The target is a PAS domain-containing protein.

Target sequence: MALEWISAVNDTAYISLDKQGRVYVNSAARSLIGLPTNAPFQLTIGYDAAESCLVVAKPEKVKTDAQPFKFDKRAYSKAARRVLEGAGLEDRELPLRFFLIGDGEASKQPHLAYPKGTYAFSLS

Starting nanobody, numbered sequentially along its chain: EVQLVESGGGVVQPGGSLRLSCAASGFTFKGTQMYWYRQAAGIERELIASINIFDKGFYVDSVKGRFTISRDNSENTMYLQMNSLRAEDTGLYYCAARVRAGPGSPEFVLYWGQGTLVTVSS

Structure prediction before any mutation:
Amino acid sequence: MALEWISAVNDTAYISLDKQGRVYVNSAARSLIGLPTNAPFQLTIGYDAAESCLVVAKPEKVKTDAQPFKFDKRAYSKAARRVLEGAGLEDRELPLRFFLIGDGEASKQPHLAYPKGTYAFSLS
Amino acid sequence: EVQLVESGGGVVQPGGSLRLSCAASGFTFKGTQMYWYRQAAGIERELIASINIFDKGFYVDSVKGRFTISRDNSENTMYLQMNSLRAEDTGLYYCAARVRAGPGSPEFVLYWGQGTLVTVSS
């Protein structure tokens, strides 16, 4: 008999863009990145077309002139269309979900050469 | 089980051409980020080309214009067309795929083939 117990929690880190035009950072991703629970936060967001991934970081972890995205205490930002425009993905239909590449910081992935403090997420 | 099997390596003269193949199984092939790497003796594997989830190819400068990455989603096979080969292209060529490790896995991980040897010599 091959009994396997199923966990009620699937702790997959992701960033989603929903049909209401919002960007959401789920609890697993917030915990991994070190973002607060029940408080607003900011993220710098980029896109690497060669790797097909969003790259995110706390604003203080990376050097850029790009304005960070503001998220409310429920981890939403009304910025999904802006993210799609910046990524060159304007023709994609929402919703979309970008899953973490690897299990931690992008700098620890041998094929990704992003700064420390960055995290990479890609469409499935 | 994710499997990647390279083929098409061999010995070729400078200026020659080869086409490498990477036969894939154990994952949904269409829409998967995939790569070609090469490894010369005494150095780390280096990325040379990638094909993104939208089937667009990207290349490092040393191979741009000479190498073309492509794939046939109906045959679950990725290719590397290598033209104008040089001695410095000699090495073991690996395909790689960024695949979600399993239904319960929280992340994408990189899987590797065993490699196919390309030797460019007179």
């Amino acid at each position: 008999m091959a009994l396997e117990w199923i966990s009620a929690v699937n702790d997959t880190a992701y960033i989603s863009l929903d049909k209401q035009g919002r960007v959401y950072v789920n609890s697993a991703a917030r915990s991994l990145i070190g973002l607060p629970t029940n408080a607003p936060f900011q993220l710098t967001i980029g896109y690497d077309a060669a790797e097909s991934c969003l790259v995110v970081a706390k604003p203080e972890k990376v050097k850029t002139d790009a304005q960070p995205f503001k998220f409310d205490k429920r981890a939403y930002s009304k910025a999904a269309r802006r993210v799609l425009e910046g990524a060159g993905l304007e023709d994609r239909e929402l919703p979309l979900r970008f899953f973490l590449i690897g299990d931690g910081e992008a700098s620890k992935q041998p094929h990704l050469a992003y700064p420390k403090g960055t995290y990479a997420f890609s469409l499935s | 089980e994710v499997q990647l099997v390279e083929s098409g390596g061999g010995v070729v003269q400078p200026g020659g051409s080869l086409r490498l193949s990477c036969a894939a199984s154990g994952f949904t092939f269409k829409g998967t980020q995939m790569y070609w790497y090469r490894q010369a003796a005494g150095i780390e594997r280096e990325l040379i080309a990638s094909i993104n989830i939208f089937d667009k190819g990207f290349y490092v400068d040393s191979v741009k214009g000479r190498f073309t990455i492509s794939r046939d989603n109906s045959e679950n096979t990725m290719y590397l067309q290598m033209n104008s080969l040089r001695a410095e292209d000699t090495g073991l060529y690996y395909c790689a795929a960024r695949v979600r490790a399993g239904p319960g896995s929280p992340e994408f991980v990189l899987y590797w083939g065993q490699g196919t040897l390309v030797t460019v010599s007179s």

All structures and binding outcomes here are computed predictions, not measurements.

## Trial 1

The binder's F58 lies against target A49 and A50, R98 forms a salt bridge with target E51, P106 touches target T12, and F108 rests on target F99 and I101. Would you expect F58→Y + R98→I + P106→R + F108→Y to give a stronger or weaker binder?

Prediction: Far weaker. The variant cannot be placed reliably on the target. Losing the salt bridge may contribute, but no mutation is isolated. The starting design remains the template, the best so far.

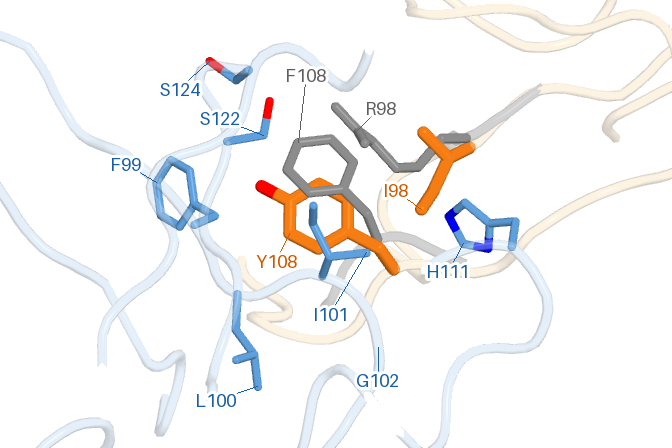
F108→Y and R98→I overlaid on the earlier pose near target F99, I101 and S122, with old side chains gray, new ones orange and target residues blue. Throughout, dashed lines are the polar contacts of just the one model drawn; the text counts only contacts that most of the models share.

## Trial 2

In CDR2, F54 contacts target L89 and R92. Is the binder with F54→M modelled as weaker or stronger?

Prediction: Weaker. Methionine keeps only target L89, suggesting that the broad ring covers this patch better.

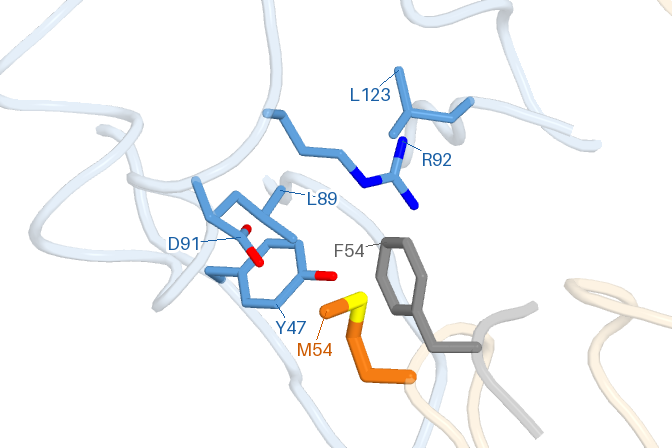
F54→M beside target L89 and R92.

## Trial 3

Binder S50 hydrogen-bonds to the backbone of target A50. Which better describes the modelled S50→E variant: stronger than the template, or weaker?

Prediction: Neither; it binds about equally. Glutamate trades the bond for packing against target A50, and the like charge of nearby target E51 seems tolerated. The template keeps serine.

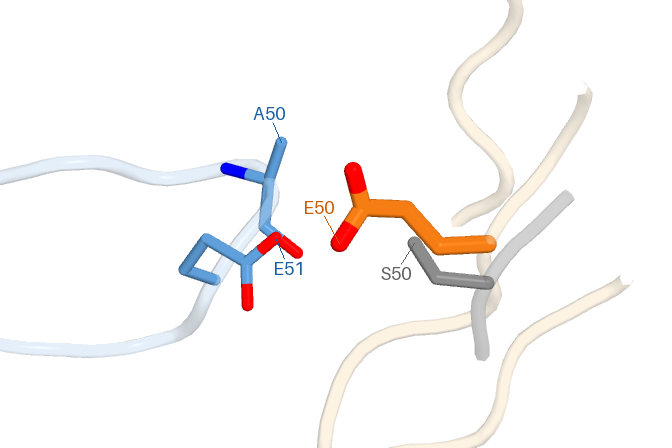
S50→E beside target A50 and E51.

## Trial 4

Binder I53 nestles against target S52 and L123, its backbone bonding to that serine. Is I53→T expected to weaken or strengthen binding?

Prediction: It weakens binding. Threonine adds a hydrogen bond to target S52 but loses target L123. Nonpolar contact probably matters more here than another polar bond.

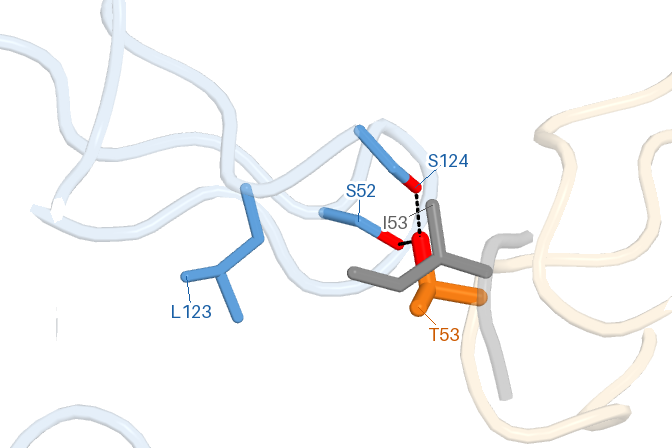
I53→T near target S52 and L123.

## Trial 5

Binder F58 covers target A49 and A50, while P106 meets target T12. Is F58→Y + P106→G predicted to outperform the template?

Prediction: Yes, and it becomes the template. Tyrosine keeps both alanine contacts, while glycine only grazes the target. Glycine may let CDR3 settle more comfortably, though either mutation could be responsible.

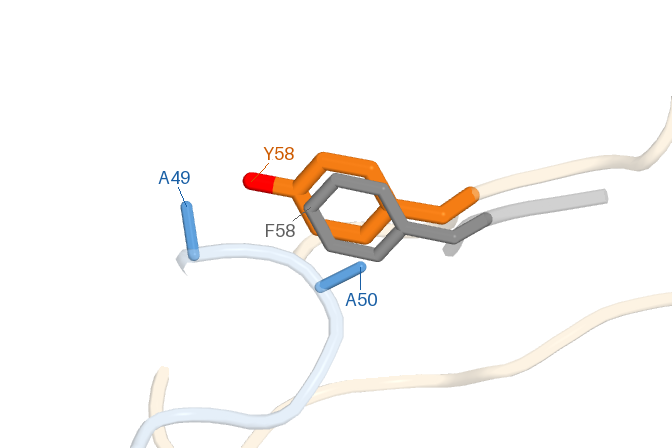
F58→Y beside target A49 and A50.

## Trial 6

In CDR3, R100 leans on target F99, and S105 has no lasting contact. Would you expect R100→K + S105→F to raise, lower or preserve binding?

Prediction: It lowers binding sharply. The new phenylalanine takes over target F99 as lysine disengages, and binder N52 and I53 lose hydrogen bonds. The exchange may pull CDR2 out of position.

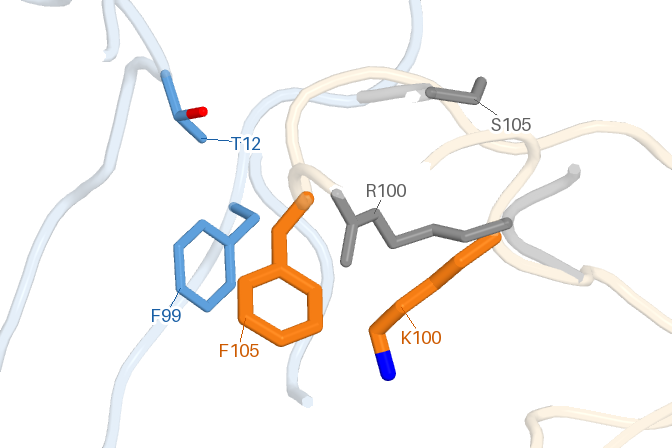
S105→F and R100→K near target T12 and F99, with the old binder overlaid on the new pose.

## Trial 7

Binder Q33 hydrogen-bonds to target A50 and S52; F108 spans target F99, I101, S122 and S124. With Q33→R + F108→L, would you predict a stronger or weaker binder?

Prediction: Much weaker. Arginine finds other hydrogen bonds, but leucine retains only target I101, and binder R98 loses its bonds to target S122 and the E51 backbone. The two arginines may compete for these partners.

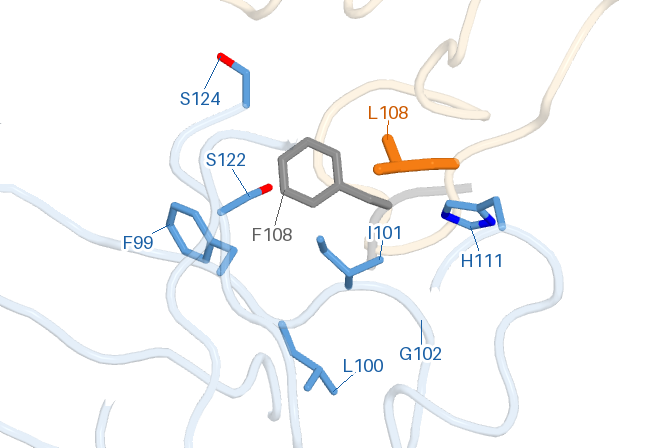
F108→L among target F99, I101, S122 and S124.

## Trial 8

Binder R98 bonds to target E51 and S122, while F108 covers the patch around target F99 and I101. Weaker or stronger in the model: R98→S + F108→L?

Prediction: Weaker. Serine makes no stable contact, and leucine again holds only target I101. Lost charge pairing and reduced packing are both plausible causes.

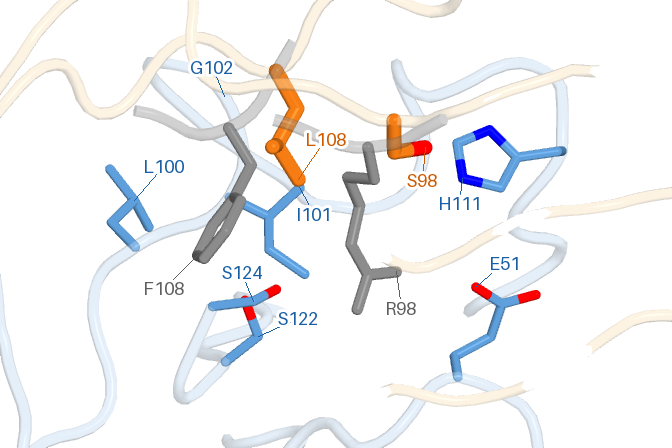
F108→L and R98→S near target E51, I101 and S122.

## Trial 9

In the current template, F54 touches target L89. Which better describes the modelled F54→M variant now: a stronger binder or a weaker one?

Prediction: A weaker one, again. Methionine still touches target L89, so the contacts do not explain the drop.

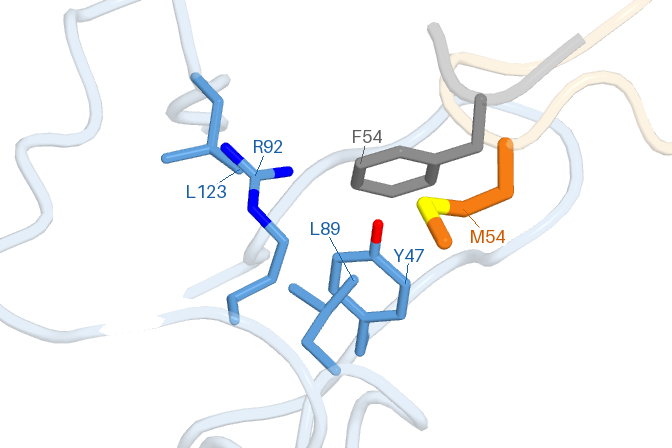
F54→M near target Y47, L89 and R92.

## Trial 10

Binder F54, E107 and L110 touch target L89, G102 and H111 respectively; binder A101 has no regular partner. Is F54→M + A101→R + E107→P + L110→Y expected to weaken or strengthen binding?

Prediction: It strengthens binding, and all four mutations enter the template. Tyrosine spreads across target I101, P110 and H111, and the binder's framework Y37 and L47 also reach that histidine. Proline keeps target G102, while methionine and arginine make no lasting contact. Broader packing or a stiffer loop may outweigh F54→M, which is unfavorable alone.

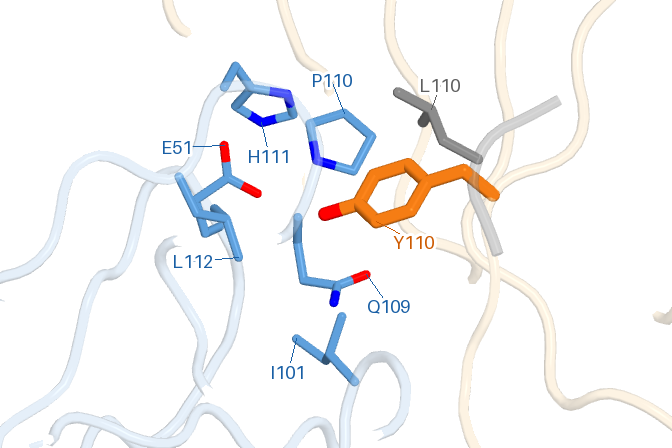
L110→Y beside target I101, P110 and H111.

## Trial 11

Binder Y35 bonds to target E51 and touches target H111; F108 sits on target F99 and I101. Is Y35→H + F108→S predicted to outperform the template?

Prediction: No, it falls far short. Histidine keeps the bond to target E51, and serine keeps backbone bonds to target L100 and G102, but packing vanishes at both positions. Hydrogen bonds alone seem insufficient.

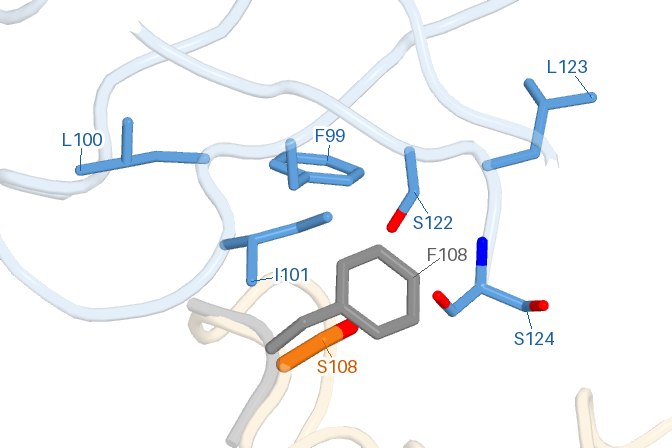
F108→S near target F99, L100 and I101.

## Trial 12

Binder N52 bonds to the backbone of target A49. Binder I53, Y58 and R100 have contacts including target L123, A50 and F99 respectively. Would you expect N52→S + I53→V + Y58→F + R100→S to raise, lower or preserve binding?

Prediction: It lowers binding greatly. Phenylalanine retains its packing, but the other three positions disengage, probably because their shorter side chains lack the reach.

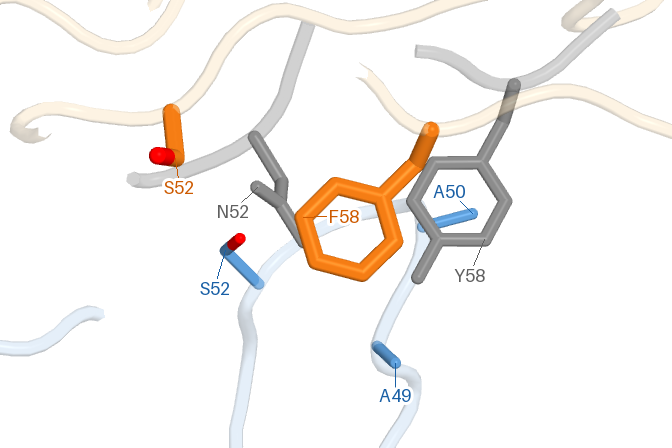
Y58→F and N52→S near target A49, A50 and S52.

## Trial 13

In CDR1, M34 makes no persistent contact with the target. Would you predict a stronger or weaker binder from M34→V?

Prediction: Stronger, and valine joins the template. It stays off the target too, while binder M54 gains target R92 and F108 loses target L123. These shifts do not clearly explain the gain; valine may help position its binder neighbors Q33 and Y35.

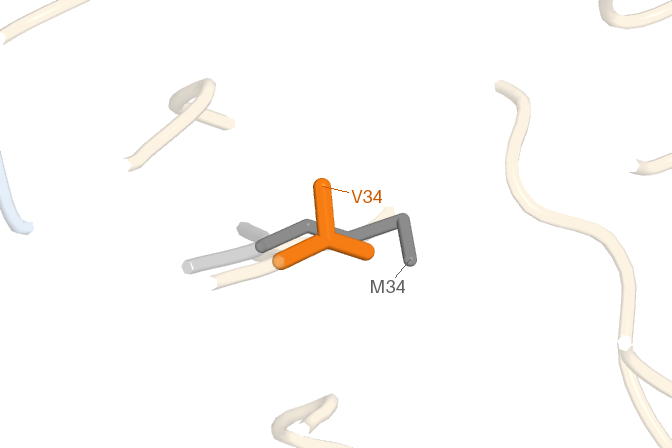
M34→V, with no target residue close enough to draw.

## Trial 14

Binder N52 bonds to target A49, and F108 lies across target F99 and I101. Is the binder with N52→R + F108→R modelled as weaker or stronger?

Prediction: Far weaker. Binder R52 touches target S52 but loses the old bond, while R108 gains a bond to target S124 and gives up target I101. Long, charged side chains may fit poorly at either site or both.

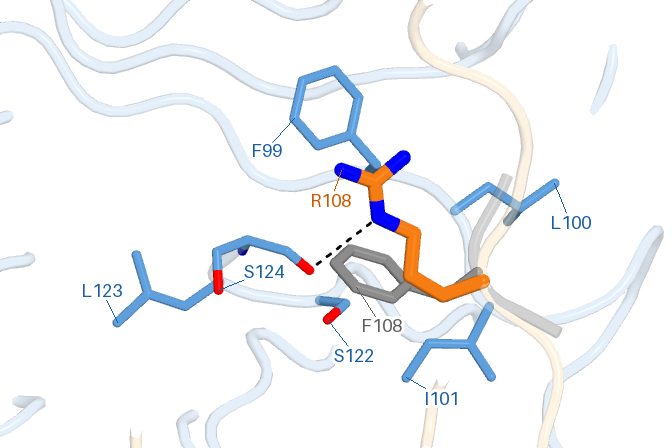
F108→R among target F99, I101 and S124.

## Trial 15

Binder R98 pairs with target E51, and the S105 backbone now bonds to target T12. Which better describes the modelled R98→T + S105→H variant: stronger than the template, or weaker?

Prediction: Much weaker. Histidine preserves the backbone bond, but threonine merely brushes target S122. Losing arginine's salt bridge and hydrogen bonds is the likelier cause.

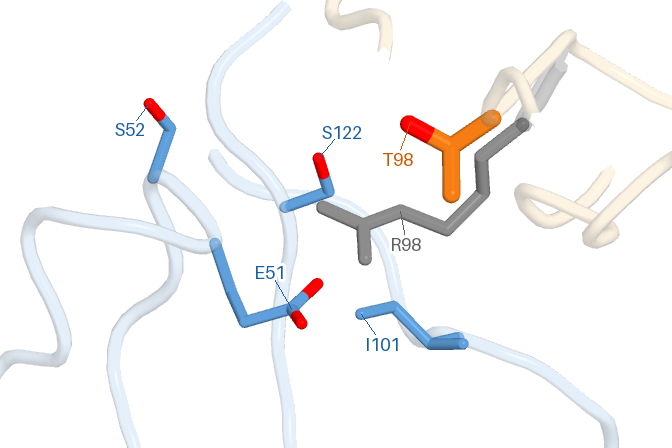
R98→T near target E51, I101 and S122.

## Trial 16

Binder I53 fits against target S52 and L123. Is I53→Y expected to weaken or strengthen binding?

Prediction: It weakens binding severely. Tyrosine leaves both partners for target R92, and binder Q33 loses its bond to target A50. The ring is probably too bulky for isoleucine's place.

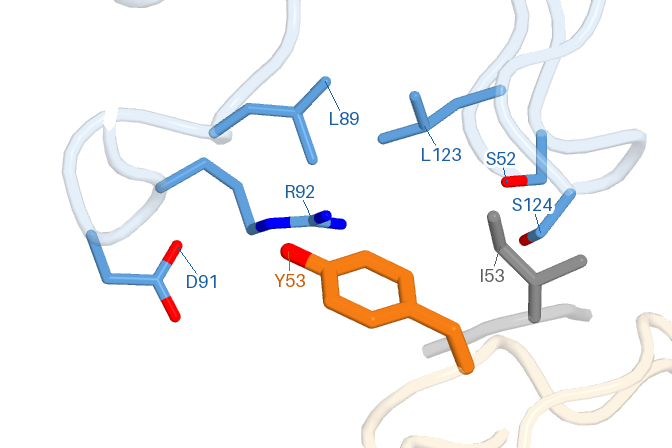
I53→Y near target S52, R92 and L123.

## What the predictions favor

The best design comes from trial 13 and is predicted to bind far better than the start. It carries M34→V + F54→M + F58→Y + A101→R + P106→G + E107→P + L110→Y.

Final sequence: EVQLVESGGGVVQPGGSLRLSCAASGFTFKGTQVYWYRQAAGIERELIASINIMDKGYYVDSVKGRFTISRDNSENTMYLQMNSLRAEDTGLYYCAARVRRGPGSGPFVYYWGQGTLVTVSS

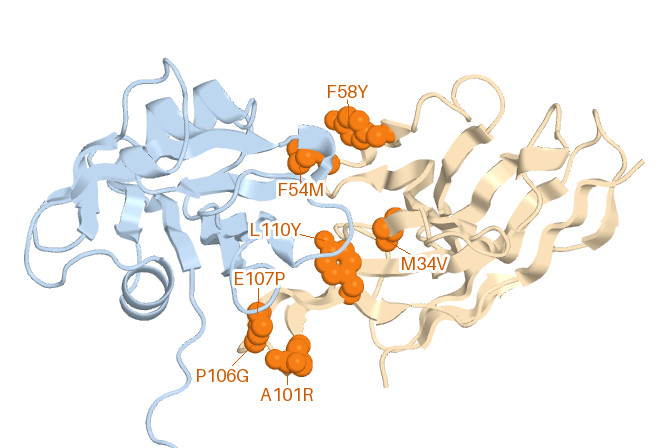
The final complex, with the target pale blue, the binder pale orange and mutated side chains as orange spheres.

Around target A49 to S52, the predictions favor hydrogen-bonding partners at binder Q33, Y35 and N52, with R98 supplying a positive charge opposite target E51. They also favor broad aromatic packing, from binder F108 on target F99 and I101, and binder Y110 on target P110 and H111. These preferences rest on combined mutations, as does the case for binder Y58, G106 and P107.

Single mutations support valine at binder position 34 and a medium-sized nonpolar side chain, isoleucine, at 53. Phenylalanine beats methionine at 54 in both direct comparisons, although the final design carries methionine.

The changes to avoid in the binder are shortening R98, replacing F108, making position 53 polar or bulky, and trading nonpolar packing for an extra hydrogen bond.